The patch this nanobody covers is mostly nonpolar: a prominent phenylalanine with small and aliphatic neighbours, bordered by a strand whose backbone is open to pairing and by a few basic side chains. It belongs to a thioredoxin family protein from unclassified Avibacterium, and the sequence used may be only one domain of it. Nothing below was measured; the structures and the outcomes alike are computed predictions.

Target sequence: MKKATSLAEVERHITEHDLSLVYITAPKCGVCSVLHHKLKNFAEREQLAVIEADIAQLPSLAGRFLVFTAPTLLLFWKQQEILRQAHFIRLNDFGAKLSSYQDLSY

Starting nanobody: QVQLQESGGGLVQPGGSLRLSCAASGRIPGLIAMSWFRQAPGKEREFVAVASWDPPHTFYADSVQGRFTVSRDDAKNTVYLQMNSLKPEDTAVYYCAITTLSGGTPRIGYWGQGTQVTVSA

Numbering is sequential along each chain, not an antibody scheme. In the starting model, the nanobody's Ala33 (CDR1), Val50 (CDR2), Phe37 and Phe47 (both framework) all packed on the target's Phe68. Ile32 in CDR1 packed on the target's Thr69. In CDR2, Phe59 sat on the target's Ile55, Pro59 and Ala62, His57 reached Pro27, and the backbone of Asp54 hydrogen-bonded to Thr69 and His87. CDR3 lay along the target's strand: Leu101 packed on Ala86 and His87, Pro106 packed on Arg84, Gln85 and Ala86, and the backbones of Gly103 and Gly104 hydrogen-bonded to Arg90 and Ala86.

### Trial 1: D54H and T99W

With D54H in CDR2 and T99W in CDR3 made together, predicted binding was far weaker than for the starting design, which stayed the running best. Asp54 had hydrogen-bonded through its backbone to the target's Thr69 and His87, while Thr99 only grazed Phe68. The model gave no reliable placement for the double mutant. Losing a negative charge near His87 may have hurt, as may a bulky tryptophan near Phe68, but this trial can't separate the two.

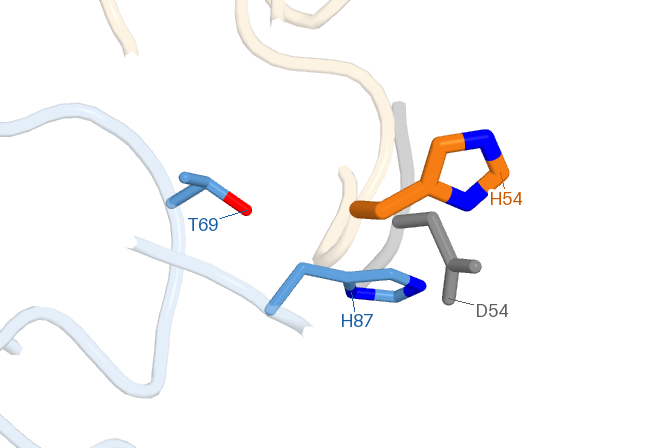
D54H near the target's Thr69 and His87, with the old side chain in gray, the new one in orange and the target's residues in blue. Here and below, any dashes link polar atoms that lie close in one sampled model; the text follows the consensus of the predictions, so the two can differ.

### Trial 2: T105N

The CDR3 mutation T105N was predicted to be deleterious, by a plain margin, and was not kept. Thr105 had made only slight contact with the target's Arg84, and Asn105 did the same. Elsewhere, the binder's Thr99 gained packing on the target's Phe68 while Phe37 lost its own. These small shifts don't clearly explain the drop.

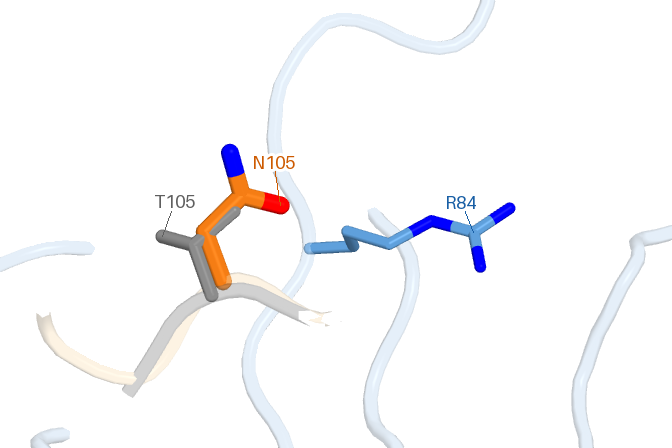
T105N beside the target's Arg84.

### Trial 3: L101R

L101R, in CDR3, was expected to reduce affinity greatly, so the starting design remained the running best. Leu101 had packed on the target's Ala86 and His87, and with arginine there the model no longer settled on a trustworthy complex. A likely reason is that a long, charged side chain replaced a nonpolar one at a packed contact.

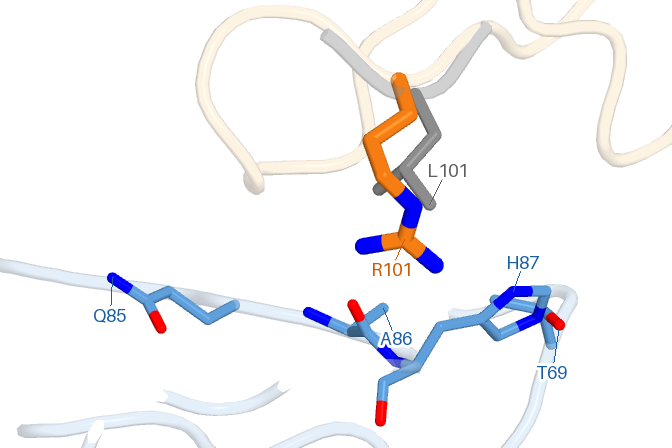
L101R laid onto the earlier design's pose, with the target's Thr69, Gln85, Ala86 and His87.

### Trial 4: L101P

At the same position, L101P was predicted to bind much more weakly than the running best and was dropped. Proline is nonpolar too, yet again no dependable pose emerged. Its smaller side chain probably could not replace leucine's packing on the target's Ala86 and His87.

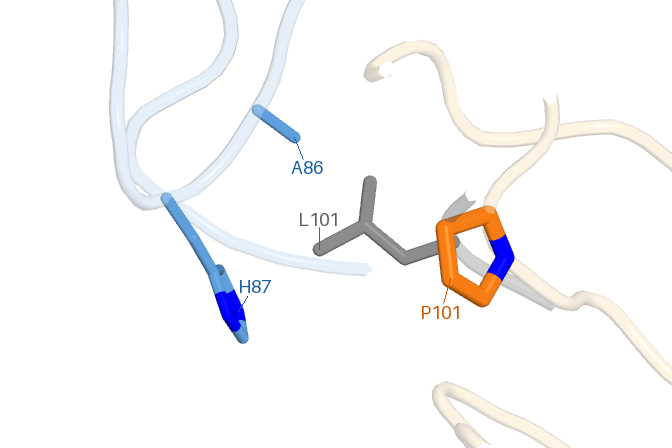
L101P laid onto the earlier design's pose, with the target's Ala86 and His87.

### Trial 5: S52L

For S52L, in CDR2, the modelled interface deteriorated badly, and the mutation was discarded. Ser52 had touched the target's Phe68 only lightly, and the leucine variant had no confident placement. Leucine would suit a greasy neighbour in principle, so the problem may have been size, with room only for a small side chain.

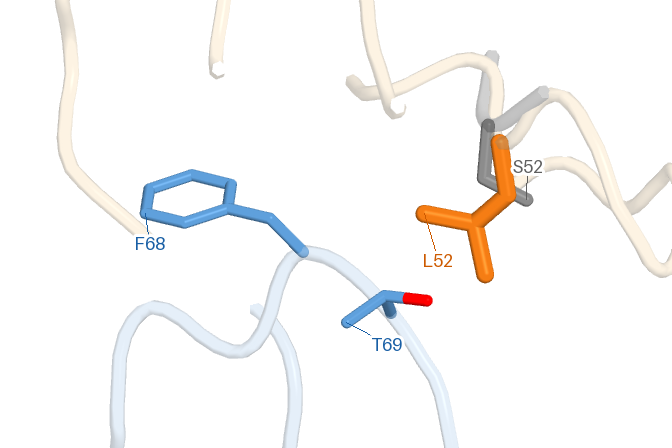
S52L near the target's Phe68 and Thr69.

### Trial 6: A33F and V50M

A33F in CDR1 and V50M in CDR2, tried as a pair, were predicted to be strongly deleterious, and neither was carried forward. Ala33 and Val50 had both packed on the target's Phe68, and the pair left the model without a convincing pose. Both mutations added bulk around one phenylalanine, so crowding is a reasonable guess, though either could have been responsible.

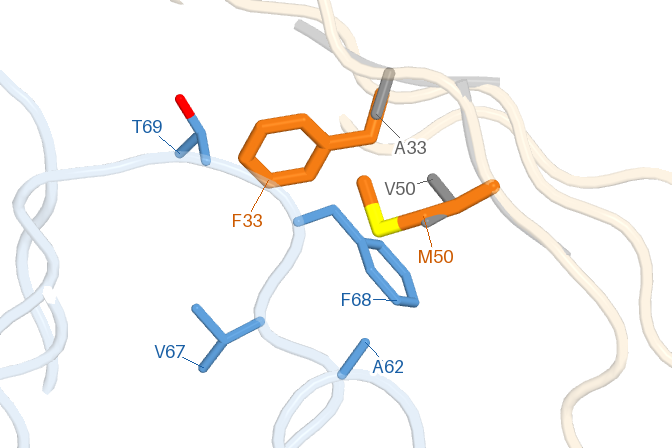
A33F and V50M laid onto the earlier design's pose, with the target's Ala62, Val67, Phe68 and Thr69.

### Trial 7: L101G

Replacing the CDR3 leucine with glycine, L101G, gave far weaker predicted binding than the running best, which did not change. The packing on the target's Ala86 and His87 came from a side chain that glycine lacks, and the complex could not be placed with confidence. The loss of nonpolar surface is the simplest explanation.

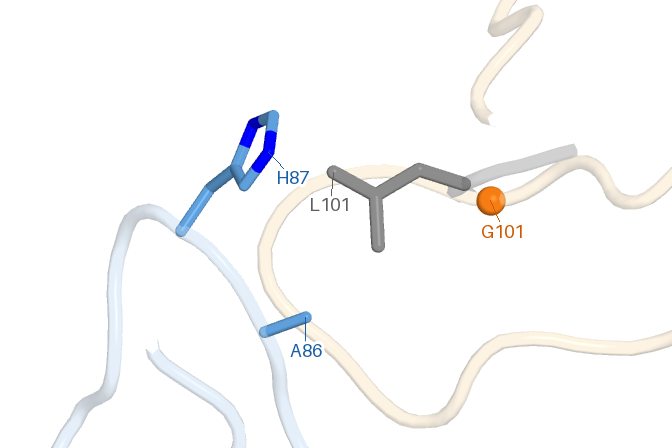
L101G laid onto the earlier design's pose, with the target's Ala86 and His87.

### Trial 8: T99D

T99D, in CDR3, was expected to reduce affinity by a large margin, and the running best stood. Thr99 had barely met the target's Phe68, so little direct contact was at stake, yet the variant had no reliable pose. A charged carboxylate close to a nonpolar aromatic ring is a plausible culprit.

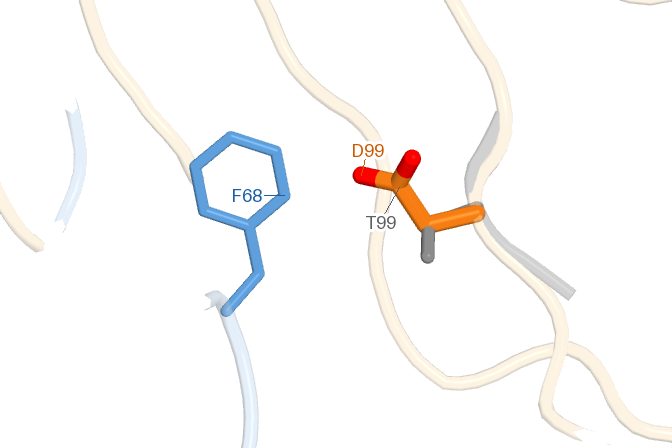
T99D laid onto the earlier design's pose, with the target's Phe68.

### Trial 9: S52R and G103S

The pair S52R in CDR2 and G103S in CDR3 was predicted to bind far more weakly than the running best and was rejected. Ser52 had lightly touched the target's Phe68, and the backbone of Gly103 had hydrogen-bonded to Arg90. No trustworthy complex was modelled. Arginine is much larger than serine, which may have mattered at position 52, but the trial does not show which mutation did the damage.

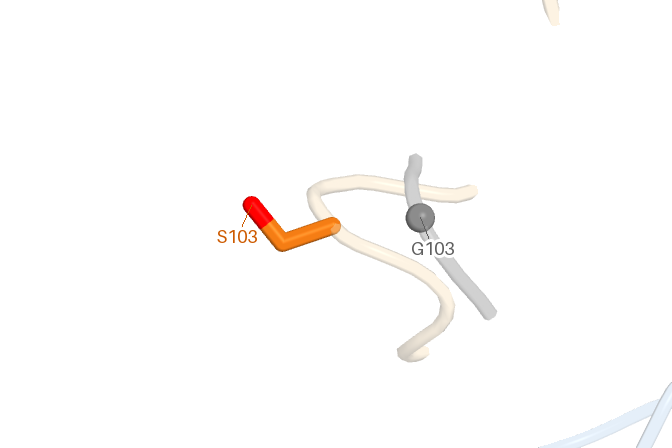
G103S laid onto the earlier design's pose, with no target residue close enough to be drawn.

### Trial 10: H57M and T105Q

With H57M in CDR2 and T105Q in CDR3 combined, the modelled interface improved by a large margin, and this double mutant became the running best. His57 had packed on the target's Pro27 and hydrogen-bonded to its backbone; Met57 packed on Ile55 instead. Gln105 touched Leu83 and Arg84 lightly. The side chain of the binder's Ser52 gained a hydrogen bond to the backbone of Phe68, and Asp54 packed on His87, while Phe47 lost contact with Ala62. Methionine's nonpolar match to Ile55 may have helped, but the two mutations were never tested apart.

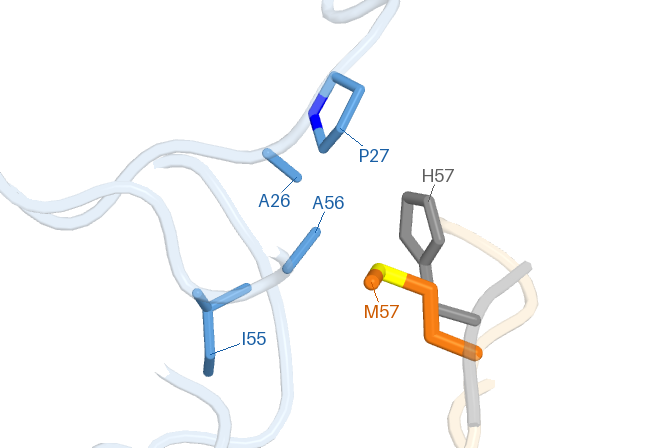
H57M near the target's Ala26, Pro27, Ile55 and Ala56.

### Trial 11: S52E

Made on the new running best, S52E in CDR2 was predicted to be highly deleterious and was not kept. The side chain of Ser52 now hydrogen-bonded to the backbone of the target's Phe68, and the glutamate variant had no dependable pose in which to replace that bond. Glutamate is both larger and charged, and either property could have been unwelcome here.

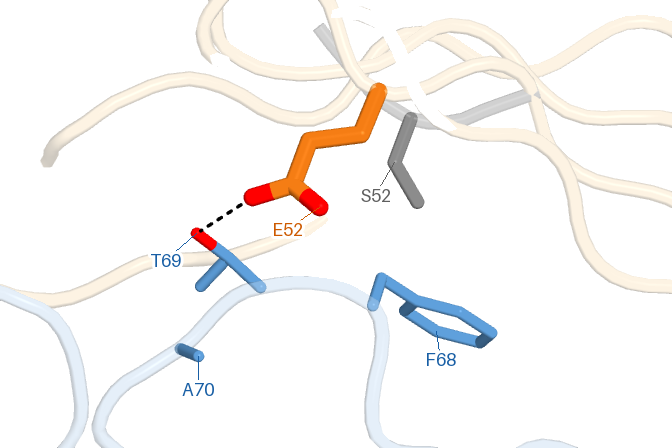
S52E near the target's Phe68, Thr69 and Ala70.

### Trial 12: I32V

The CDR1 mutation I32V was predicted to be neutral, so the running best was retained. Val32 still packed on the target's Thr69, as Ile32 had. Around it, Leu101 gained packing on Ala86, while Ala33 lost its contact with Phe68 and the backbone of Asp54 lost its hydrogen bond to His87. Two similar nonpolar side chains doing the same job probably accounts for the tie.

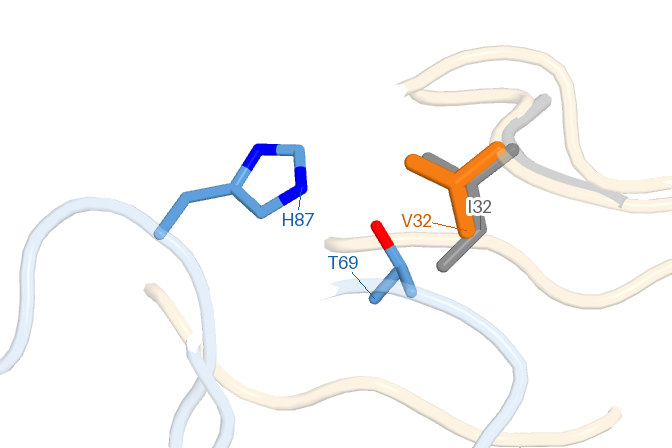
I32V near the target's Thr69 and His87.

### Trial 13: G104R

G104R, in CDR3, left predicted binding about level with the running best and was not carried forward. The backbone pairing with the target's Ala86 survived. The new arginine packed on Gln85, Phe88 and Arg90, and its side chain hydrogen-bonded to the backbone of Phe88. It also brought a positive charge close to that of Arg90, and this repulsion may have offset the added contacts.

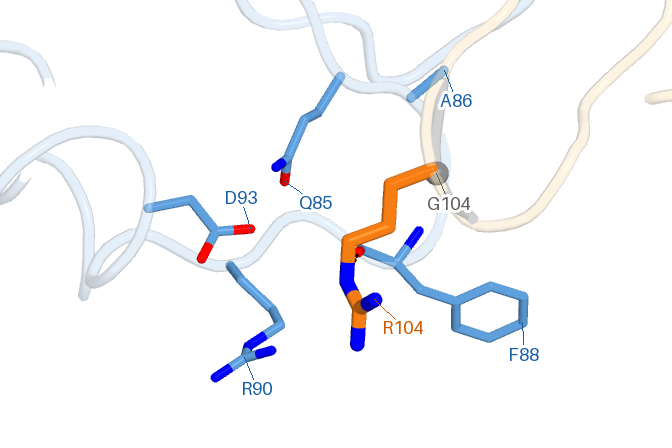
G104R with the target's Gln85, Ala86, Phe88, Arg90 and Asp93.

### Trial 14: P106E

With P106E, in CDR3, predicted binding was far weaker, and the running best stayed put. Pro106 had packed on the target's Arg84, Gln85 and Ala86. Glu106 formed a salt bridge with Arg84, packed on Val67 and hydrogen-bonded through its side chain to the backbone of Phe68. Nearby, Thr99 packed on Phe68 and the side chain of Gln105 bonded to the backbone of Arg84, but Asp54 lost its backbone bond to His87. The new polar contacts apparently did not repay the lost nonpolar packing.

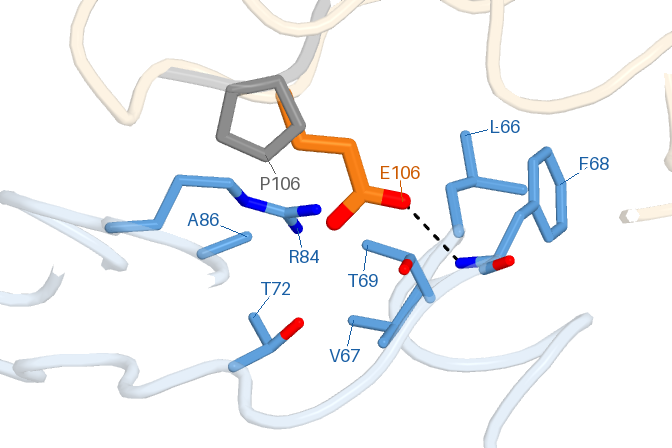
P106E with the target's Leu66, Val67, Phe68, Thr69, Thr72, Arg84 and Ala86.

### Trial 15: L101R

L101R, this time on the improved background, was again expected to reduce affinity greatly and was discarded. Leu101 had packed on the target's His87; Arg101 packed on Phe88 instead. Met57 gained Ala26, and Gln105 gained packing on Gln85 and a side-chain bond to the backbone of Ala86. In exchange, Gly104 lost its backbone pairing with Ala86, and Pro106 lost Arg84 and Gln85. The charged arginine seems to have been a poor stand-in for leucine, with neighbouring CDR3 contacts lost as well.

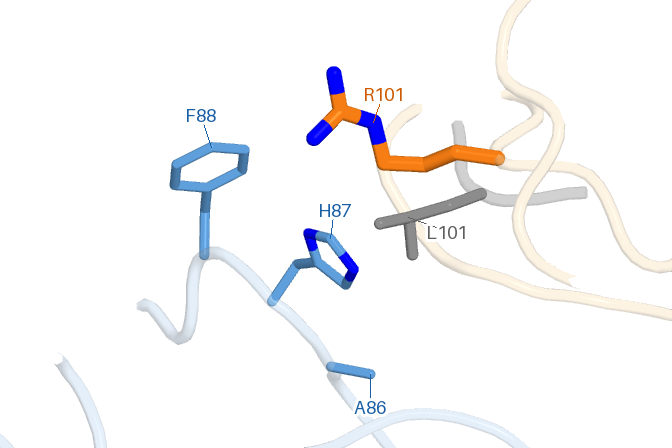
L101R with the target's Ala86, His87 and Phe88.

### Trial 16: P55L

P55L, in CDR2, was predicted to bind more tightly, by a plain margin, and became the running best. Pro55 had only brushed the target's Ala26, Thr69 and Ala70, whereas Leu55 packed on Thr69 and Ala70. Next to it, Asp54 swapped its backbone hydrogen bonds to Thr69 and His87 for side-chain ones, and Thr99 packed on Phe68. The larger nonpolar side chain probably filled this spot better.

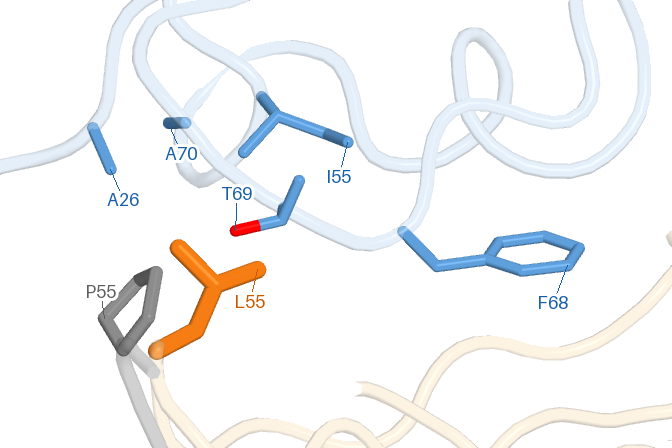
P55L with the target's Ala26, Ile55, Phe68, Thr69 and Ala70.

### Trial 17: G103N

The CDR3 mutation G103N was predicted to be neutral against the new running best and was not adopted. The backbone of Gly103 had hydrogen-bonded to the target's Arg90, and Asn103 kept no steady contact at all. That bond therefore seems to have contributed little to the prediction.

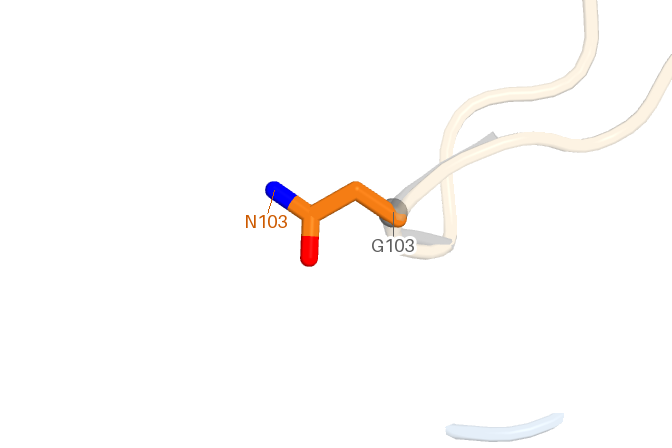
G103N, with no target residue close enough to be drawn.

### Trial 18: L55G

L55G, in CDR2, was predicted to be severely deleterious, and Leu55 was kept. Leu55 had packed on the target's Thr69 and Ala70, and the glycine variant had no confident pose. Glycine has no side chain to cover those residues, which is the likeliest reason.

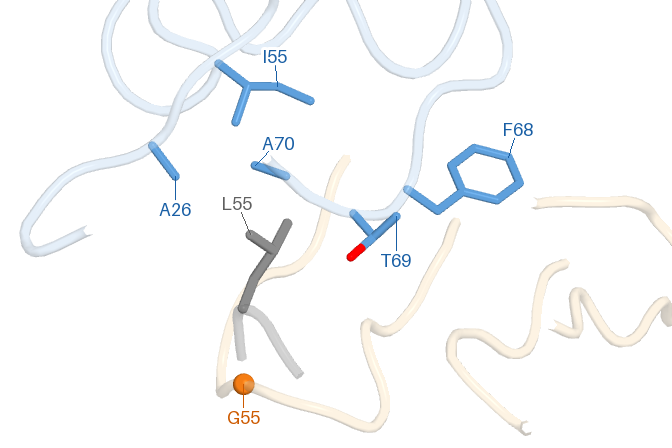
L55G laid onto the earlier design's pose, with the target's Ala26, Ile55, Phe68, Thr69 and Ala70.

### Trial 19: G104S

For G104S, in CDR3, the modelled interface was essentially unchanged in quality, and the mutation was not taken up. Ser104 kept the backbone pairing with the target's Ala86, packed on Gln85 and added a side-chain hydrogen bond to the backbone of Phe88. The extra contacts brought no predicted gain, and they don't show why.

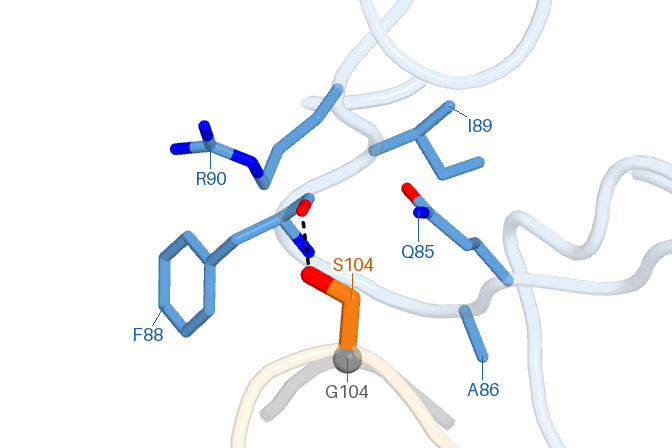
G104S with the target's Gln85, Ala86, Phe88, Ile89 and Arg90.

### The final design

The overall best was the design from trial 16, carrying H57M, T105Q and P55L. Its predicted binding was far stronger than the starting design's, and its modelled interface was confident.

Final nanobody: QVQLQESGGGLVQPGGSLRLSCAASGRIPGLIAMSWFRQAPGKEREFVAVASWDLPMTFYADSVQGRFTVSRDDAKNTVYLQMNSLKPEDTAVYYCAITTLSGGQPRIGYWGQGTQVTVSA

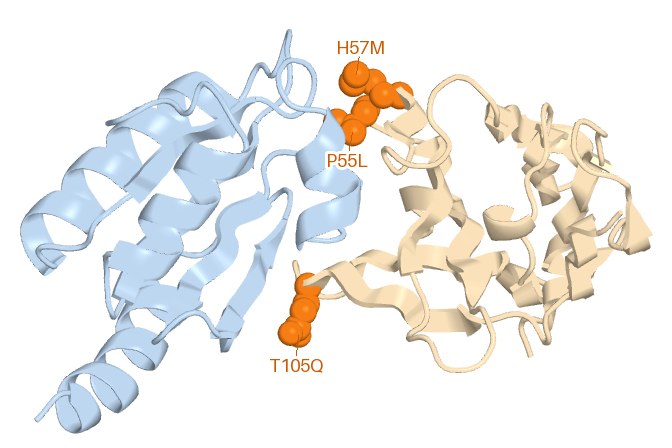
The whole final complex, with the target in pale blue, the binder in pale orange and the side chains that differ from the start as orange spheres.

### What this target wants from a binder

The predictions favor a snug, largely nonpolar surface around the target's Phe68. Binder position 101 needed leucine: arginine, proline and glycine all failed there. Position 106 favored proline's packing over glutamate's salt bridge. Position 55 favored leucine, tolerated proline and rejected glycine. Position 32 accepted isoleucine or valine.

Close to Phe68, position 52 is best left as a small serine, since leucine and glutamate each failed alone and arginine failed in a pair. Aspartate at 99 should be avoided. Extra bulk at 33 and 50 looks risky, though those two were only changed together. Asp54 is worth keeping for its bonds to Thr69 and His87, with the caution that its replacement was tested only alongside T99W.

Methionine at 57 and glutamine at 105 came as a successful pair, so their separate shares are unknown; asparagine at 105 was worse on the starting design. Position 104 tolerated serine and arginine while its backbone pairing with Ala86 held, and position 103 tolerated asparagine, so neither glycine looks essential. Phe37, Phe47 and Phe59 also pack on the target, but they were never varied, so their importance is only suggested by their contacts.